User: The target is a single-strand DNA binding protein, or possibly one domain of it: MKSSHTRKETIMAVVYSSLSDDFAGKKAFFTAQNSAVSFKELRGKTIEIKDIVITEDDVVDTDTGEVETRRAITVIDKDGNAFGTSSQTVVAQIQRLVDILGDVKSWPEPVAVVIGTAKSGRGREYTTVTLA

The starting design is a minibinder: QLYFDSEEELRDYLRRLLRLLRRFRRRGGSSRRIRRLVRIFRDQYLRFRFIYTGRERRIIERFLRRVRREFFQ

Modelled complex:
Amino acid sequence: MKSSHTRKETIMAVVYSSLSDDFAGKKAFFTAQNSAVSFKELRGKTIEIKDIVITEDDVVDTDTGEVETRRAITVIDKDGNAFGTSSQTVVAQIQRLVDILGDVKSWPEPVAVVIGTAKSGRGREYTTVTLA
Amino acid sequence: QLYFDSEEELRDYLRRLLRLLRRFRRRGGSSRRIRRLVRIFRDQYLRFRFIYTGRERRIIERFLRRVRREFFQ
């Protein structure tokens, strides 16, 4: 018997991954998420990006009560350390990096990036990513 | 919003979410709509727990306990 399983809500979805598509890659992703630290803890540091996983999930817009989709990124460095963020600025910067440099699987070597900070027009600090 | 630049921004988002839930309740909104919104927020938090600091996690989890008491018993 089939219960209703037509879901109107999005569950977490992987929309891009440079990890292998097999069971080992899925285990690596699970492990990375469990051990990841926030990009906010990396401010002022350089990391060498080896792998990237982009996921989507639903969020509530508190002004309208509508549900929107937002992206999060998990980065794995050359040493296997994992870092995560859903900062809109950082997500956009990482996506642009991949768009310009090409598919992460095709990179000849890990790509070094600097995790920096900037200030908004209201003076709030936010995290940024630039090539090293 | 999944990401907060500061603790103040997180608390502001949670306050706005609580106000939204209370507004739906006052307008005769279905408890299903309130339950759905809370579930979406809770589930995204659990799935993306790794993007939050320990302090942010404590703030969010306290908020979720408060919402459970106020809206769900």

How does it sit on the target?

Advisor: It has three helices, but no position on the target can be assigned to it with confidence. All structures and binding outcomes here are computed predictions, not laboratory measurements. Each candidate is compared with the current lead, which for now is this starting design.

User: Do Y13R, I51M and E56V together reduce binding to the target?

Advisor: Yes, predicted binding falls, and they are dropped. The candidate changes one residue in each helix, losing an aromatic ring, a branched side chain and a negative charge. Neither design docks reliably, so contacts cannot explain the decline.

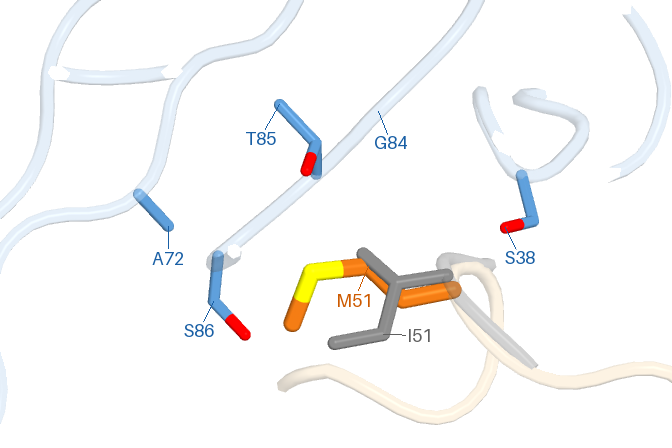
I51M, with the old side chain in gray, the new one in orange and target residues including S38, G84 and S86 in blue. Dashes in these pictures mark polar contacts in a single prediction; a bond that most other predictions lack is treated as absent in the text.

User: Is binding preserved with L37V, Q44W and I51Q, all in the second helix?

Advisor: Yes, it is predicted to be essentially preserved. V37 rests on the target's V60, W44 lies against its D57, and Q51 grazes its A36. These contacts bring no clear advantage, so the lead stays.

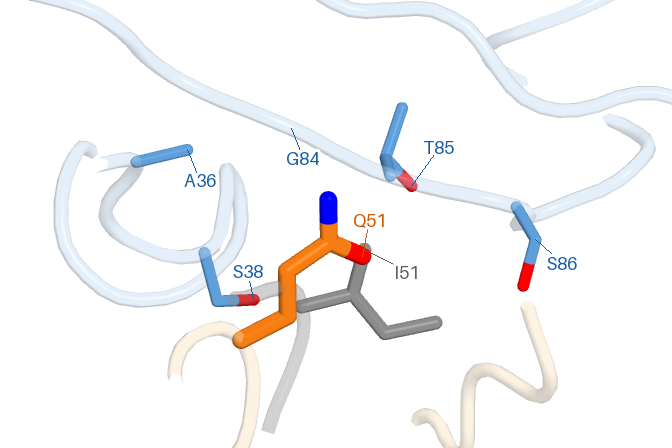
I51Q with target residues A36, S38 and G84.

User: Is F48Y expected to increase affinity?

Advisor: No change is expected, and it is set aside. On the second helix, Y48 packs against the target's M12, D57 and A72, and its added hydroxyl hydrogen-bonds to T55. A plausible local fit need not improve the whole design.

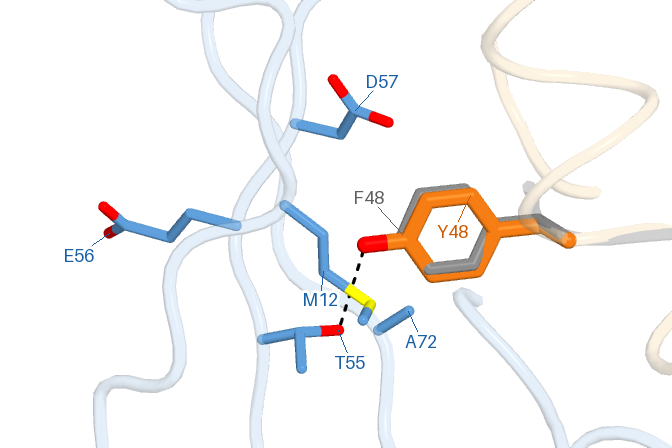
F48Y with target residues M12, T55, D57 and A72.

User: Does F24M reduce binding?

Advisor: No, predicted binding holds. A flexible methionine replaces a ring in the first helix, but the binder's placement remains uncertain and the lead is unchanged.

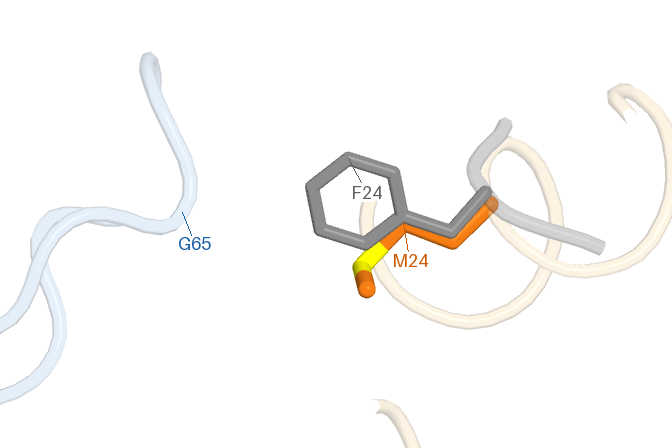
F24M with the target's G65.

User: Is binding preserved in the R39N variant?

Advisor: Yes, essentially, in the prediction. Removing this positive charge from the second helix still yields no reliable docking, so the mutation is not kept.

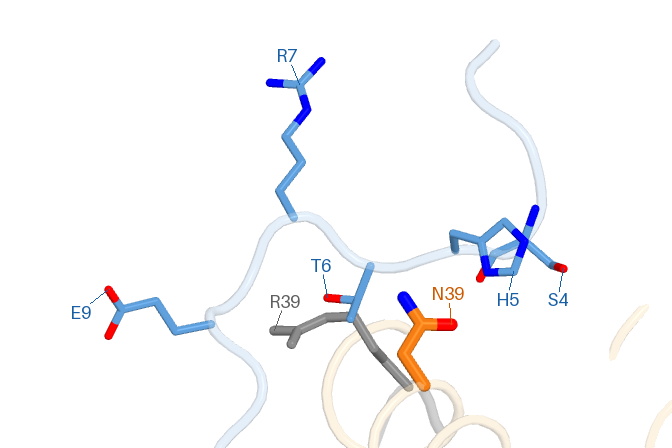
R39N with target residues T6, R7 and E9.

User: Is R39S expected to increase affinity?

Advisor: No; no change is expected. Serine is smaller still, and the binder again lacks a settled position. Neither short polar replacement displaces the lead.

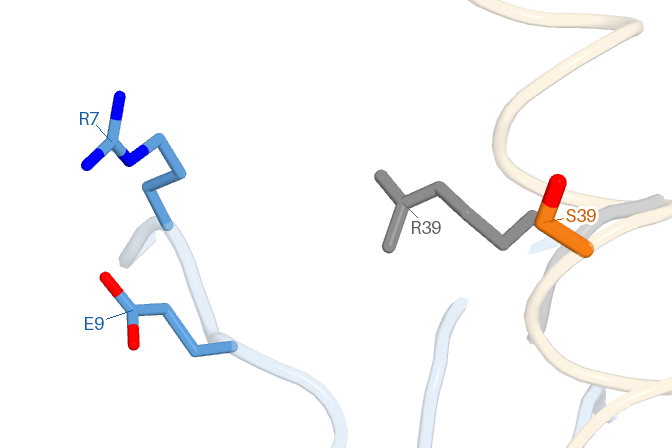
R39S with target residues R7 and E9.

User: Do Y13V, R16L and F48N reduce binding?

Advisor: No, computed binding holds, and the lead stays. The amide of N48 hydrogen-bonds to the target's D57, while the hydrophobic V13 and L16 in the first helix find no consistent partner.

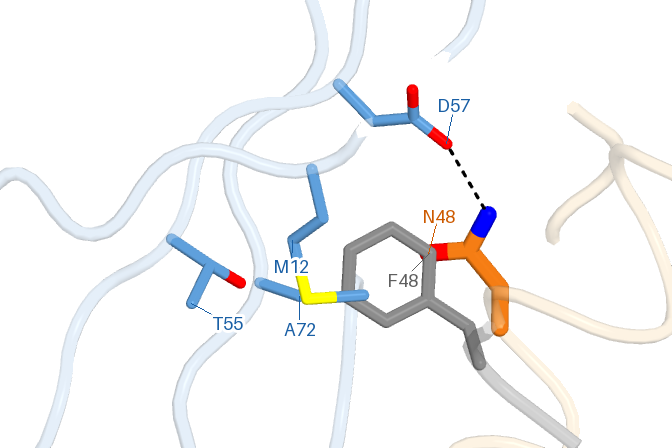
F48N with target residues M12, T55 and D57.

User: Is binding preserved with Y13W?

Advisor: Yes, it is predicted to stay about level. The larger ring leans on T62 in a target loop, but offers no clear gain and is not adopted.

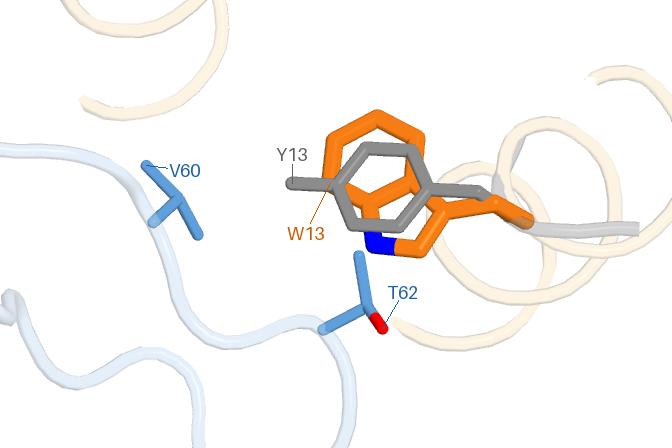
Y13W with target residues V60 and T62.

User: Is D5H expected to increase affinity?

Advisor: No change is expected. This removes a negative charge from the binder's opening loop, yet docking remains uncertain. The starting design is still the current lead.

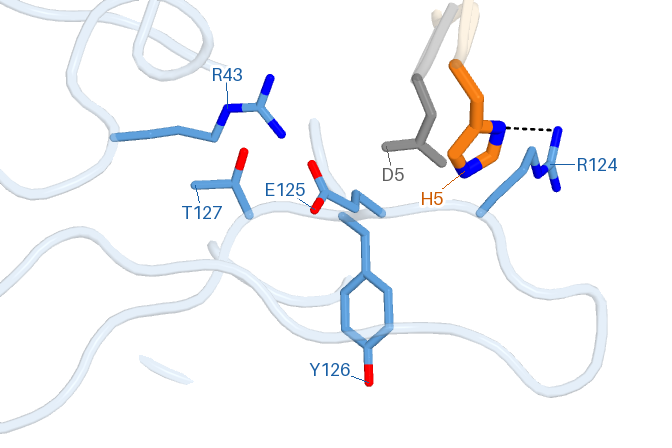
D5H with target residues R43, R124 and E125.

User: Do R36E, Q44N and F50N together reduce binding?

Advisor: No, they greatly increase predicted binding, and this candidate becomes the current lead. The binder now has a defined position. All three lie in its second helix: N50 hydrogen-bonds to the backbone of the target's N34 and A36, N44 brushes the target strand from D57 to V59, and E36 has no stable contact.

An amide can pair with exposed backbone groups as phenylalanine's ring cannot, so N50 may help fix the binder in place. However, the charge reversal at 36 and the shorter side chain at 44 could also matter, and no variant separates the three.

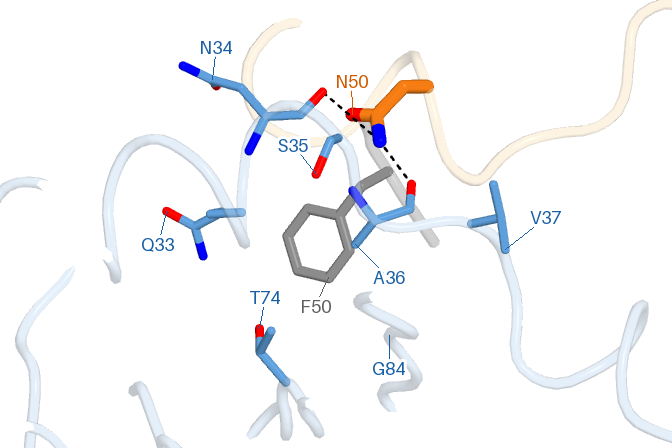
F50N with target residues N34, S35 and A36.

User: Is binding preserved when D43N is added?

Advisor: Yes, it is modelled as essentially preserved, and the lead stays. Neither residue at this second-helix position touches the target consistently. Elsewhere, the binder's L2 gains contacts with the target's D57 and S86, while binder residues Q1 and E9 lose contacts with S86 and R124, respectively.

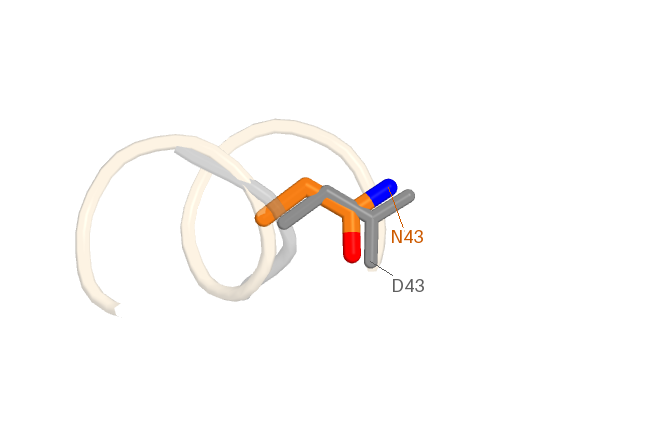
D43N, with no target residue close enough to be drawn.

User: Are L17A, R23P and R33L expected to increase affinity?

Advisor: No; a large decrease is expected, and they are rejected. The binder no longer docks reliably. In the lead, L17 packs against the target's T62, and R33 hydrogen-bonds to the backbone of its G65. Alanine has less reach, and leucine's side chain cannot make that bond. R23 has no regular partner, but proline may disrupt the first helix. Any of these could contribute.

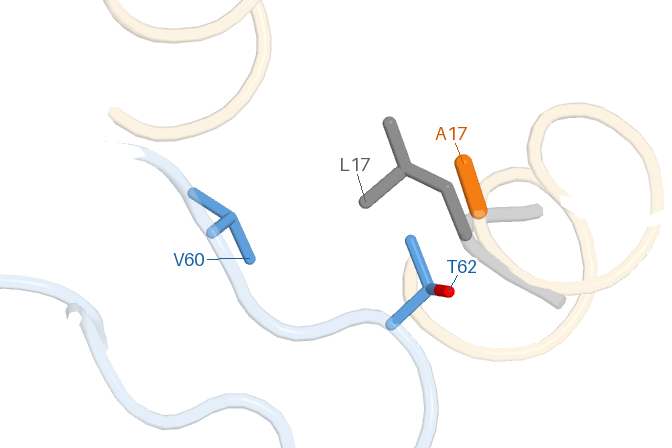
L17A with target residues V60 and T62.

User: Does F48Y reduce binding in the current lead?

Advisor: No, it increases predicted binding and is carried forward. F48 already packs against the target's Q33 and D57. Tyrosine keeps that packing and adds a hydrogen bond to D57, which probably explains the gain. The same mutation makes no clear difference in the starting design, suggesting that the hydroxyl pays off once the rest of the binder is well seated.

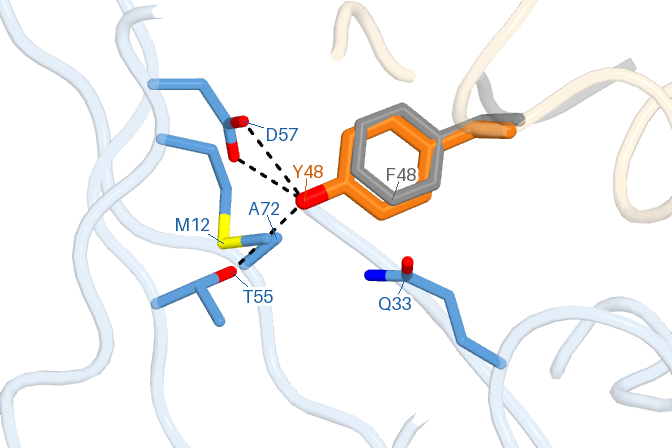
F48Y with target residues Q33, T55 and D57.

User: Is binding preserved in the L2P variant?

Advisor: Yes, predicted binding is about the same. L2, in the opening loop, packs on the target's V59, whereas proline only skims it. Close packing here seems dispensable, but the lead keeps leucine.

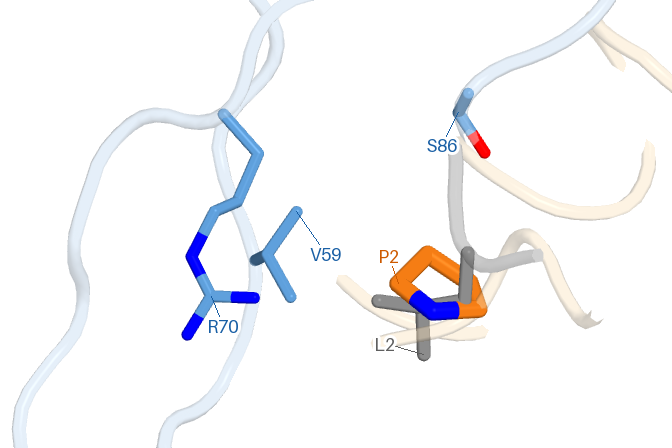
L2P with target residues V59, R70 and S86.

User: Is F24M expected to increase affinity in this lead?

Advisor: No change is expected, so F24 stays. Neither side chain engages the target steadily. The binder's L20 gains packing on the target's T62 and its R23 bonds to the target's D63 backbone, while its I40 loses contact with V59. These shifts bring no net benefit.

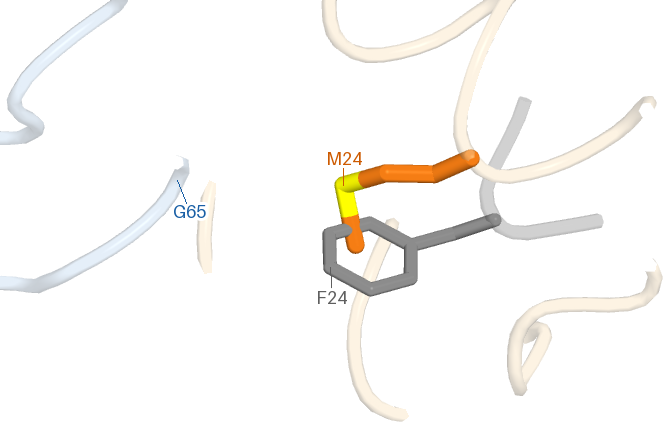
F24M with the target's G65.

User: Does I51Q on its own reduce binding?

Advisor: No, predicted binding rises, making this the current lead. I51, in the second helix, packs against the target's A36 and S38. The longer glutamine keeps both and also reaches G84. Nearby, the binder's R47 gains packing on the target's Q33, and N50 adds packing and a backbone hydrogen bond at S35, although the binder's Y3 loses a backbone bond to S86.

Glutamine's reach and polar tip may suit this patch of small residues and exposed backbone. Its earlier neutral showing comes with two other mutations and a different parent, so the results need not conflict.

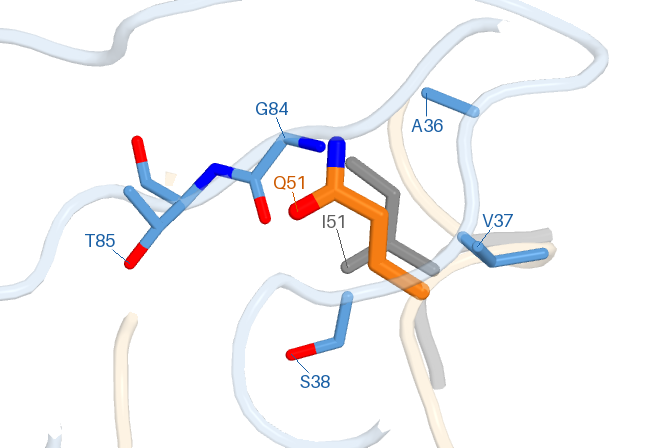
I51Q with target residues A36, S38 and G84.

User: Is binding preserved with L2M, E36D and I40F?

Advisor: No, predicted binding drops sharply, docking becomes uncertain, and the lead stays. I40, in the second helix, nestles against the target's D58, V59, V60 and V67, where a bulky ring may not fit. That makes I40F the likeliest cause, since E36 lacks a steady partner and position 2 tolerates proline. Still, this is an inference, and L2M, which alters a contact with V59, or E36D could contribute.

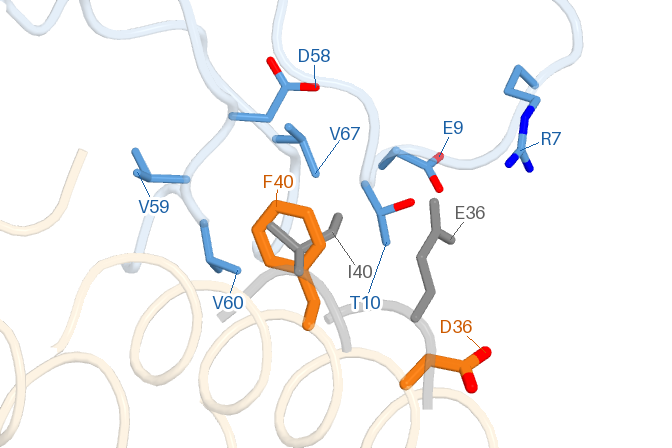
I40F and E36D with target residues including D58, V59, V60 and V67.

User: Are R16F, R33F and E56D expected to increase affinity?

Advisor: No; a large decrease is expected, with no dependable docking, so they are rejected. In the lead, R16 packs on the target's T62, R33 bonds to its G65 backbone, and the third helix's E56 forms a salt bridge with its K40. Phenylalanine cannot replace R33's hydrogen bond, and aspartate keeps the charge but may fall short of K40. Their separate effects are unknown.

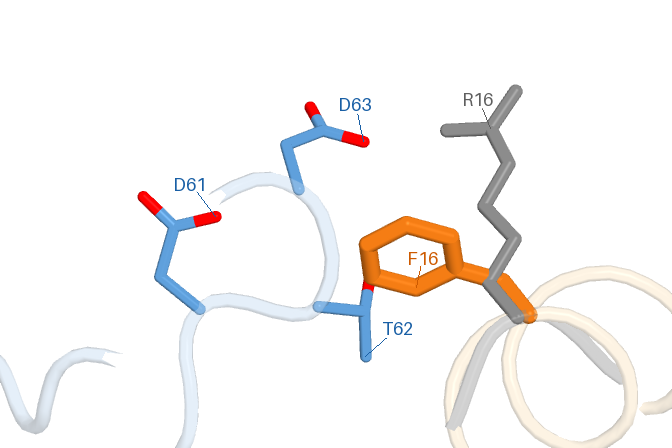
R16F, laid onto the earlier design's pose, with target residues D61, T62 and D63.

User: Which design is best overall?

Advisor: The one carrying R36E, Q44N, F48Y, F50N and I51Q: QLYFDSEEELRDYLRRLLRLLRRFRRRGGSSRRIRELVRIFRDNYLRYRNQYTGRERRIIERFLRRVRREFFQ

Its predicted binding is far better than the starting design's, and its interface is modelled with confidence. All five mutations lie in the second helix.

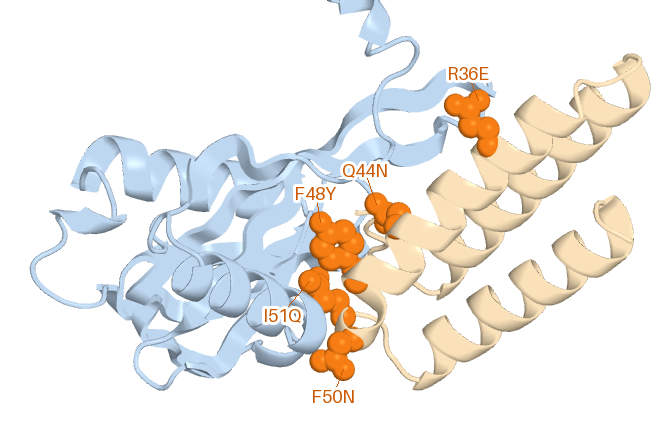
The final complex, with the target in pale blue, the binder in pale orange and side chains that differ from the start as orange spheres.

User: What does this target want from a binder?

Advisor: The predictions favor a second helix that combines hydrophobic packing with hydrogen bonding. Aliphatic L37 and I40 cover the target's valine-rich strands around V60. R47 supplies a positive charge for the target's D57, and Y48 offers a ring plus a hydroxyl that bonds to Q33, T55 and D57. Amides at 50 and 51 suit the target's S35 to S38 stretch. Tyrosine at 48 and glutamine at 51 have the clearest support, as each improves predicted binding as a single mutation in a well-seated binder.

Around that core, the binder's Y13, R16 and L17 pack on the target's T62, and R33 bonds to the G65 backbone. Its acidic E9 and E56 pair with the target's R124 and K40, while its opening loop meets S86 and K40.

The predictions discourage extra bulk at 40, hydrophobic replacements for R33, shortening L17 or E56, a ring at 16 and proline within the first helix, though each warning rests on combined mutations. The changes tried singly at 2, 24 and 43 make little predicted difference.